# Mutating a minibinder against a ribonuclease P protein

The target was the ribonuclease P protein component from a Marinimicrobia bacterium.

Target sequence: MKASKSLYFRDLSFKYSKSSRPEMGLIVSKKYGNAVQRNLFKRRCRSIFKSIIVDRAIGCALVVRPKKRGVTYISIKESFNSIYDKLSN

Starting binder sequence: MKIYKFLAKKLKSKEEAAKIIDNALNYIEKQRNEKSFEEIKKEIEKKVDEYLKKKGFSEKVRKKFIKYMIDDLEDYYKFTEKEREEKKKKLQ

Predicted structure:
């Protein structure tokens, strides 16, 4: 319900809560890219979410937002690894 | 993730490692309708190795970076190919 928590990294913000299965929502404002750039960001996020969260069976619901244009693949992956570390400890 | 820190340390800049990987991912998107992933992978390995060699990295560092980069590219390709197949089925 309202047990969500916010985490902030250099280039992304997360809201997370407990869930029976891994779920993710992506909120990408138009100020952070044109349609092509935003779709590429979303694809990268979904791929990373699959490998770090879904494949490891972490029961969480995430809402993910970029904090700037041009967030790199490495930055996304580092942020998701940090979330995983927090949720698995 | 330790590979990105390893290469960033050698490059004195995490940004350069990030650019290499982003460019490789963009290349996959540009070429995936024209070539097999095995061909794309070989082309990326060659381009990145030549770039890192020009930058003065040892063979050991170049091989290690490329290995970790390719692992990430494979995960990305497999996942996004599954997404494309699911989208294709919904259009039928």
């Amino acid at each position: 319900m309202k047990a969500s928590k916010s985490l902030y990294f250099r280039d992304l913000s997360f809201k997370y809560s407990k869930s029976s299965r891994p779920e993710m929502g992506l909120i990408v404002s138009k100020k952070y890219g044109n349609a092509v750039q935003r779709n590429l960001f979303k694809r990268r996020c979904r791929s990373i979410f699959k490998s770090i969260i879904v494949d490891r069976a972490i029961g969480c619901a995430l809402v993910v937002r970029p904090k700037k244009r041009g967030v790199t693949y490495i930055s996304i992956k580092e942020s998701f690894n940090s979330i995983y570390d927090k949720l698995s400890n | 993730m330790k590979i990105y820190k390893f290469l960033a340390k050698k490059l004195k800049s995490k940004e350069e490692a990030a650019k290499i990987i982003d460019n490789a991912l963009n290349y996959i998107e540009k070429q995936r309708n024209e070539k097999s992933f095995e061909e794309i992978k070989k082309e990326i390995e060659k381009k990145v190795d030549e770039y890192l060699k020009k930058k003065g990295f040892s063979e050991k560092v170049r091989k290690k970076f490329i290995k970790y980069m390719i692992d990430d590219l494979e995960d990305y390709y497999k996942f996004t190919e599954k997404e494309r197949e699911e989208k294709k089925k919904k259009l039928q």

All structures and binding changes here were predicted by computer, not measured in a lab.

## The helices facing the target's Arg44 and Arg46

With the first mutation, D22V, predicted binding weakened sharply. Asp22, in the binder's second helix, had formed a salt bridge with the target's Arg44, rested against its Thr72 and hydrogen-bonded to the backbone of its Tyr73. Valine can make neither polar interaction, which may be why the variant had no reliable placement on the target. The starting design remained the running best.

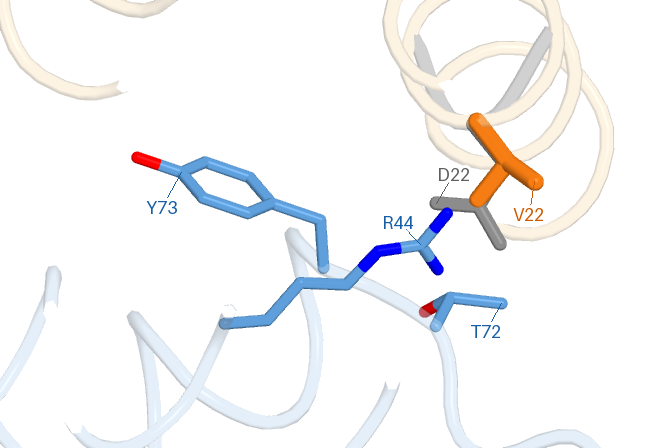
D22V overlaid on the earlier pose, with the old side chain gray, the new one orange and target residues Arg44, Thr72 and Tyr73 blue. Each close-up shows one of several predicted models, with close polar atoms joined by dashes; some don't hold up in repeat predictions, and the text doesn't count them.

What E83W did to predicted binding was reduce it greatly. Glu83, in the binder's fourth helix, had lain against the target's Arg46 and paired with its charge. The uncharged tryptophan only grazed that arginine, so its bulk seemed a poor trade for a salt bridge. The binder's Met1 also lost contact with the target's Asn81.

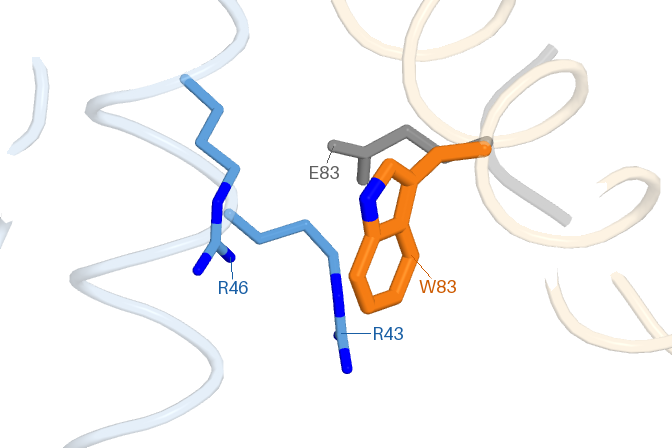
E83W beside target residues Arg43 and Arg46.

The next step combined K14Y and F79W, and modelled binding deteriorated badly. The binder's Lys14 had formed a salt bridge with the target's Glu78, while sitting near the like charge of its Arg10. The binder's Phe79 had covered target residues Arg46, Ser47 and Lys50. No dependable complex emerged, and either the lost charge or the larger ring could have been responsible.

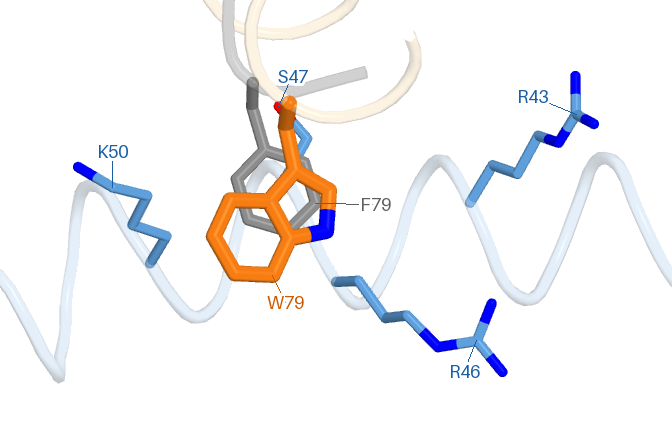
F79W among target residues Arg43, Arg46, Ser47 and Lys50.

The outcome of D22E was a large predicted loss of binding. Glutamate kept the charge but added a carbon, and it merely brushed the target's Thr72 and Ile74. The binder shifted, losing the hydrogen bond from its Asn26 to target Arg44 and the packing of its Glu83 against target Arg46. Reach apparently mattered here along with charge.

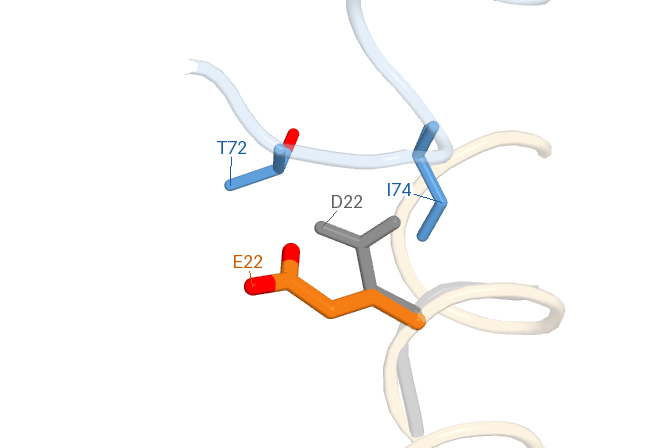
D22E near target residues Thr72 and Ile74, with the old binder overlaid on the new pose.

## Around the target's Tyr73 and Ile74

The variant carrying I21L and L25N was expected to bind far less tightly than the running best. On the binder's second helix, Ile21 had nestled against target Tyr73 and Ile74, and Leu25 against target Arg44 and Tyr73. The variant's placement was uncertain. A polar asparagine might suit this greasy patch poorly, but its effect could not be separated from the changed branching at position 21.

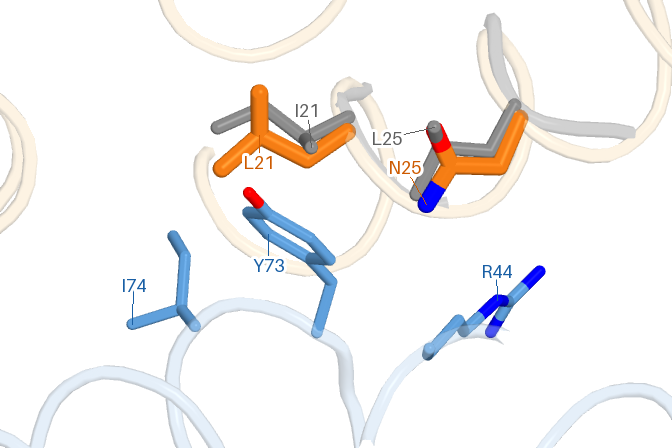
I21L and L25N overlaid on the earlier pose, by target residues Arg44, Tyr73 and Ile74.

After Y4F and D22L, the binder was predicted to bind much more loosely. Tyr4, in its first helix, had leaned on the target's Ile74. Phenylalanine kept that ring, whereas leucine removed the binder's carboxylate at position 22. The earlier valine result made D22L the stronger suspect, though there was no trustworthy structure to check.

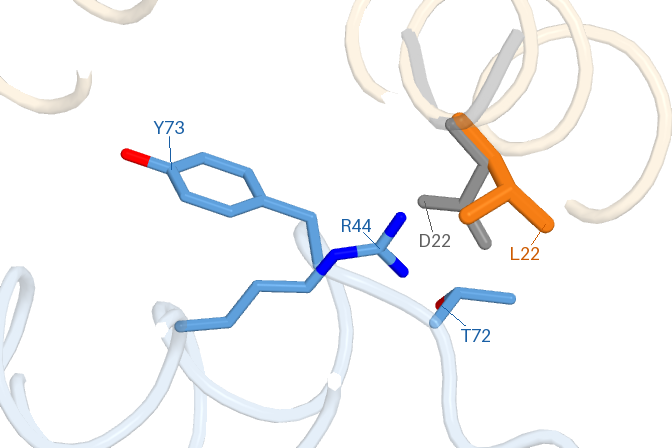
D22L overlaid on the earlier pose, by target residues Arg44, Thr72 and Tyr73.

With Y4V and A17S, computed binding fell steeply. Valine shortened the binder's reach toward the target's Ile74, and serine replaced a second-helix alanine that had scarcely met the same residue. Lost packing or a less stable helix could explain why no convincing complex formed.

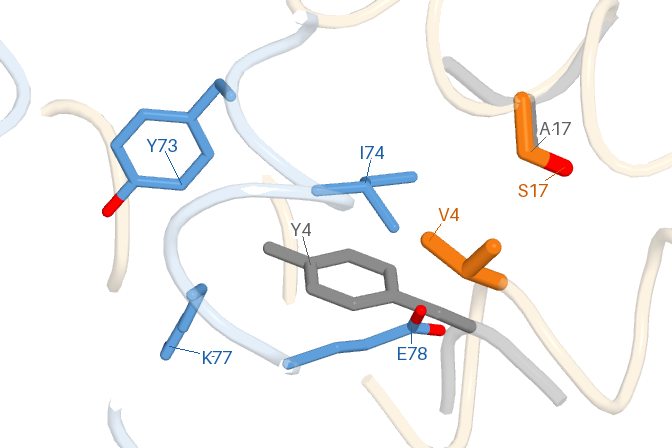
Y4V and A17S overlaid on the earlier pose, by target residues Tyr73, Ile74, Lys77 and Glu78.

The effect of L25Y was to cut predicted binding severely. The binder's leucine had fitted against the target's Arg44 and Tyr73, where a larger, rigid ring may have lacked room. The variant could not be placed with confidence.

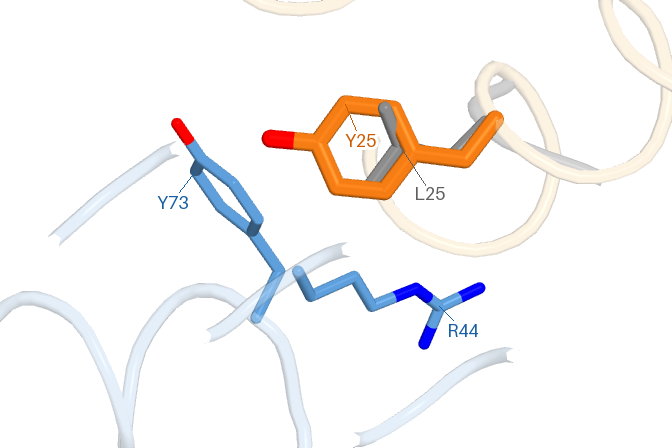
L25Y overlaid on the earlier pose, by target residues Arg44 and Tyr73.

Next came D22W, and modelled binding deteriorated drastically. Tryptophan offered no negative charge for the target's Arg44 and no oxygen to meet the backbone of its Tyr73. As with the other nonpolar replacements here, no reliable arrangement appeared.

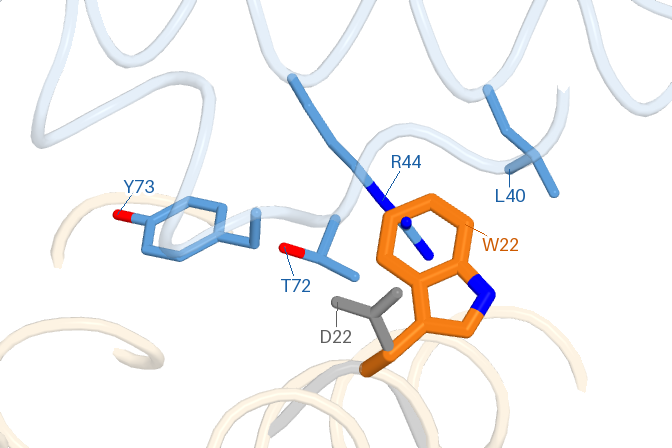
D22W overlaid on the earlier pose, by target residues Leu40, Arg44, Thr72 and Tyr73.

## The binder's N-terminus and second helix

The outcome of M1S with K14R was a heavy loss of predicted binding. The binder's Met1, in the opening loop, had lain across the target's Lys77 and Asn81. Serine offered much less packing surface, while arginine preserved the positive charge that had faced target Glu78. The complex was too uncertain to show either new residue's contacts.

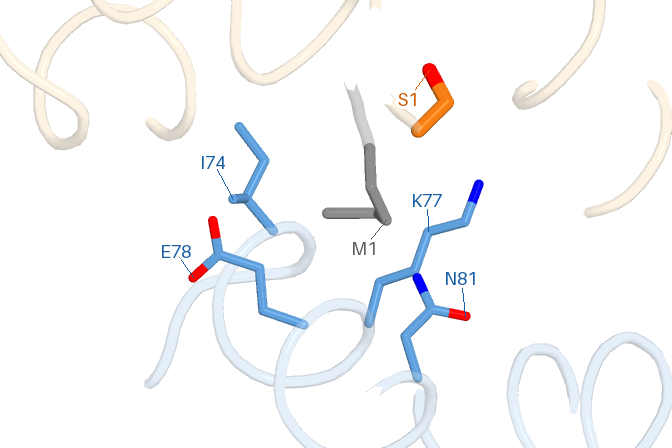
M1S overlaid on the earlier pose, by target residues Ile74, Lys77, Glu78 and Asn81.

The variant with M1F and N26V was expected to bind about as well as the running best. The binder's Phe1 settled against target Lys77 and Glu78, while its Val26 hardly reached target Arg44, to which asparagine had hydrogen-bonded. Either that bond was dispensable or the ring compensated for it. The starting design was kept.

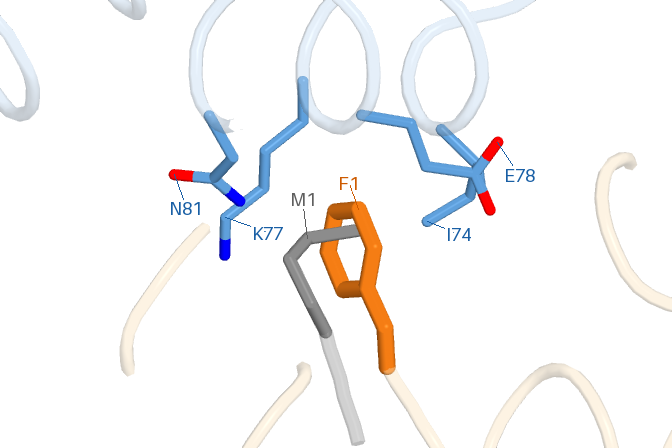
M1F beside target residues Ile74, Lys77, Glu78 and Asn81.

After I21V, the binder was predicted to bind more tightly, and this variant became the running best. Valine, one carbon smaller than isoleucine, kept the hydrophobic contact with the target's Tyr73 and Ile74. Those unchanged partners did not explain the gain.

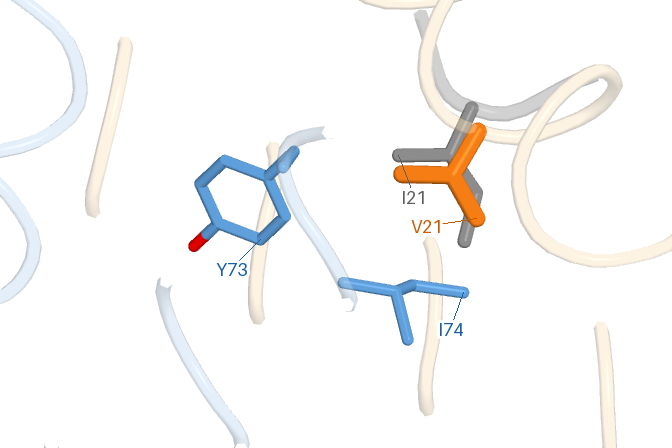
I21V beside target residues Tyr73 and Ile74.

With K14R, predicted binding held steady. Arginine formed a salt bridge with the target's Glu78 just as lysine had, and the mutation was not carried forward. This pointed to M1S as the likelier problem in the earlier pair, although the binder now carried Val21.

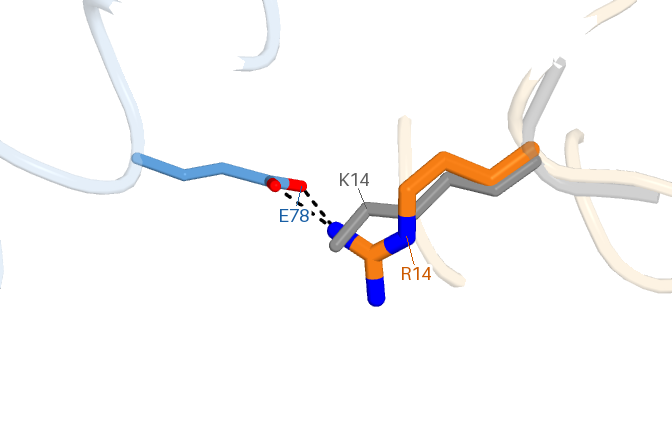
K14R beside target residue Glu78.

## The second and fourth helices and the target's Arg43

What E29L and Y76W together did to computed binding was reduce it sharply. The binder's Glu29 had formed a salt bridge with target Arg43, and its Tyr76, on the fourth helix, had rested on target Arg43 and Arg44. Removing the charge or enlarging the ring could have disturbed this basic patch, but no dependable structure showed which.

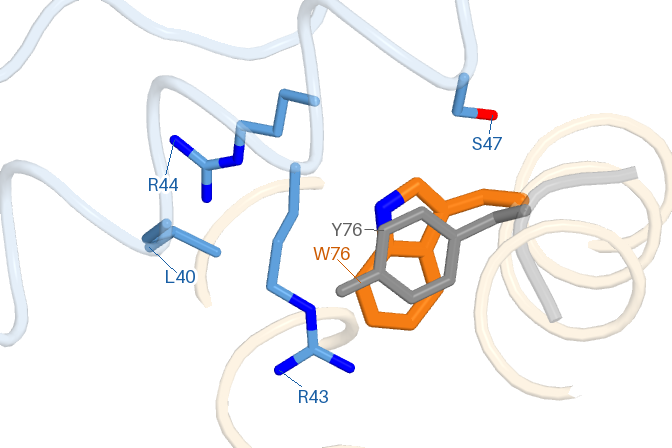
Y76W among target residues Leu40, Arg43, Arg44 and Ser47.

The following step paired V21Y with E29D, and predicted binding improved. The binder's Tyr21 still packed against target Tyr73 and Ile74, and its shorter Asp29 kept the salt bridge to target Arg43. Its Tyr76 gained a hydrogen bond to that arginine, while its Ala18 lost contact with target Ile74. The aromatic surface, the new hydrogen bond or both may have helped, since neither mutation was tried alone. Both entered the running best.

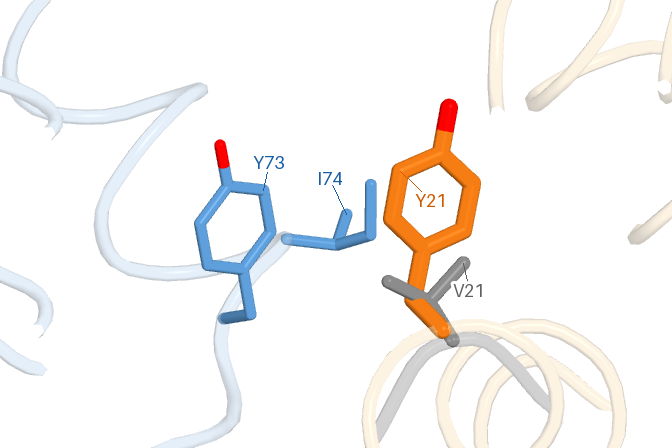
V21Y beside target residues Tyr73 and Ile74.

## The first and fourth helices

The outcome of I3L with M69A was a large loss of modelled binding. These binder positions, in the first and fourth helices, had no consistent target contact before or after. Yet the binder shifted, and its Met1 came away from target Glu78. Altered packing within the binder was one possible cause.

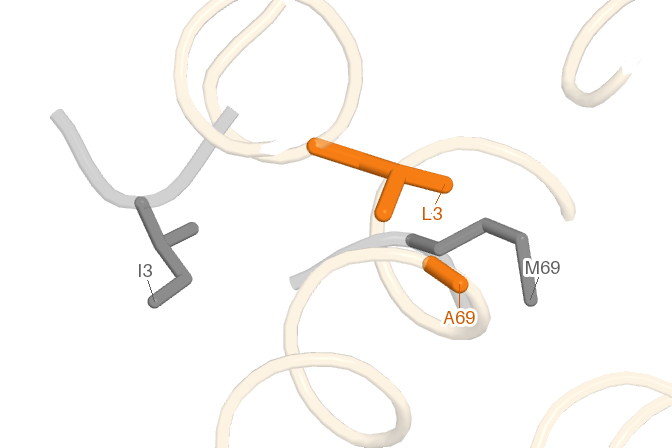
I3L and M69A, with the old binder overlaid on the new pose.

The T80R variant was expected to bind less tightly than the running best. Thr80, in the binder's fourth helix, had touched the target's Arg43. Arginine kept that contact but brought two positive charges together, which probably caused repulsion. The binder's Tyr76 gained contact with target Ser47, but its Met1 and Glu83 lost their packing against target Lys77 and Arg46, respectively.

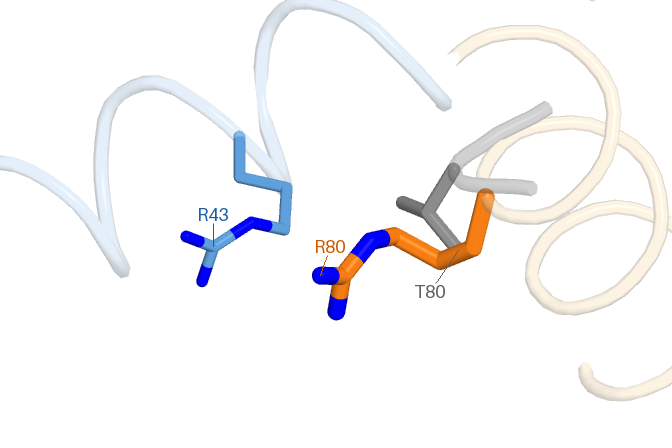
T80R beside target residue Arg43.

## The whole interface

The best design overall carried I21Y, reached by way of valine, and E29D. It was predicted to bind far better than the start, with a confidently modelled interface.

Final binder sequence: MKIYKFLAKKLKSKEEAAKIYDNALNYIDKQRNEKSFEEIKKEIEKKVDEYLKKKGFSEKVRKKFIKYMIDDLEDYYKFTEKEREEKKKKLQ

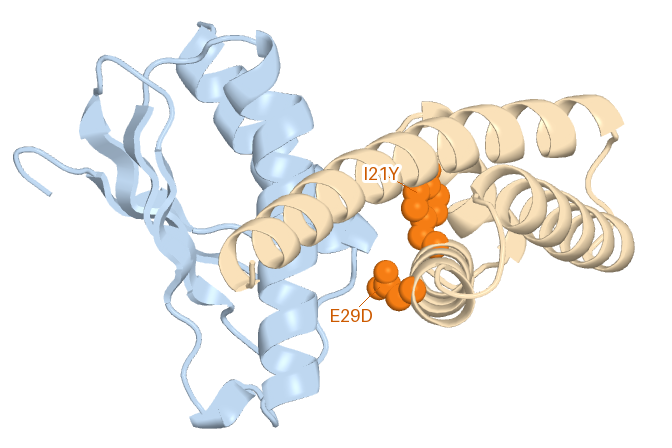
The final complex, with the target pale blue, the binder pale orange and the side chains changed by I21Y and E29D as orange spheres.

The predictions favored acidic binder residues opposite the target's arginines: Asp22 for Arg44, Asp29 for Arg43 and Glu83 for Arg46. Position 22 appeared to need aspartate specifically, since even glutamate fared badly.

They also favored close packing over the target's Tyr73 and Ile74, supplied by the binder's Tyr4, Tyr21 and Leu25. Position 21 accepted both small and aromatic side chains, whereas position 25 did best with leucine. The binder's Tyr76 and Phe79 covered the target's arginine-rich helix, and a large nonpolar residue at binder position 1 and a positive one at position 14 seemed suitable.

The predictions argued against replacing the acids with hydrophobic residues, putting tyrosine at binder position 25 or adding a positive charge beside the target's Arg43. More tentatively, because these came in pairs, they discouraged tryptophan at binder positions 76 and 79 and small side chains at positions 1, 4 and 69.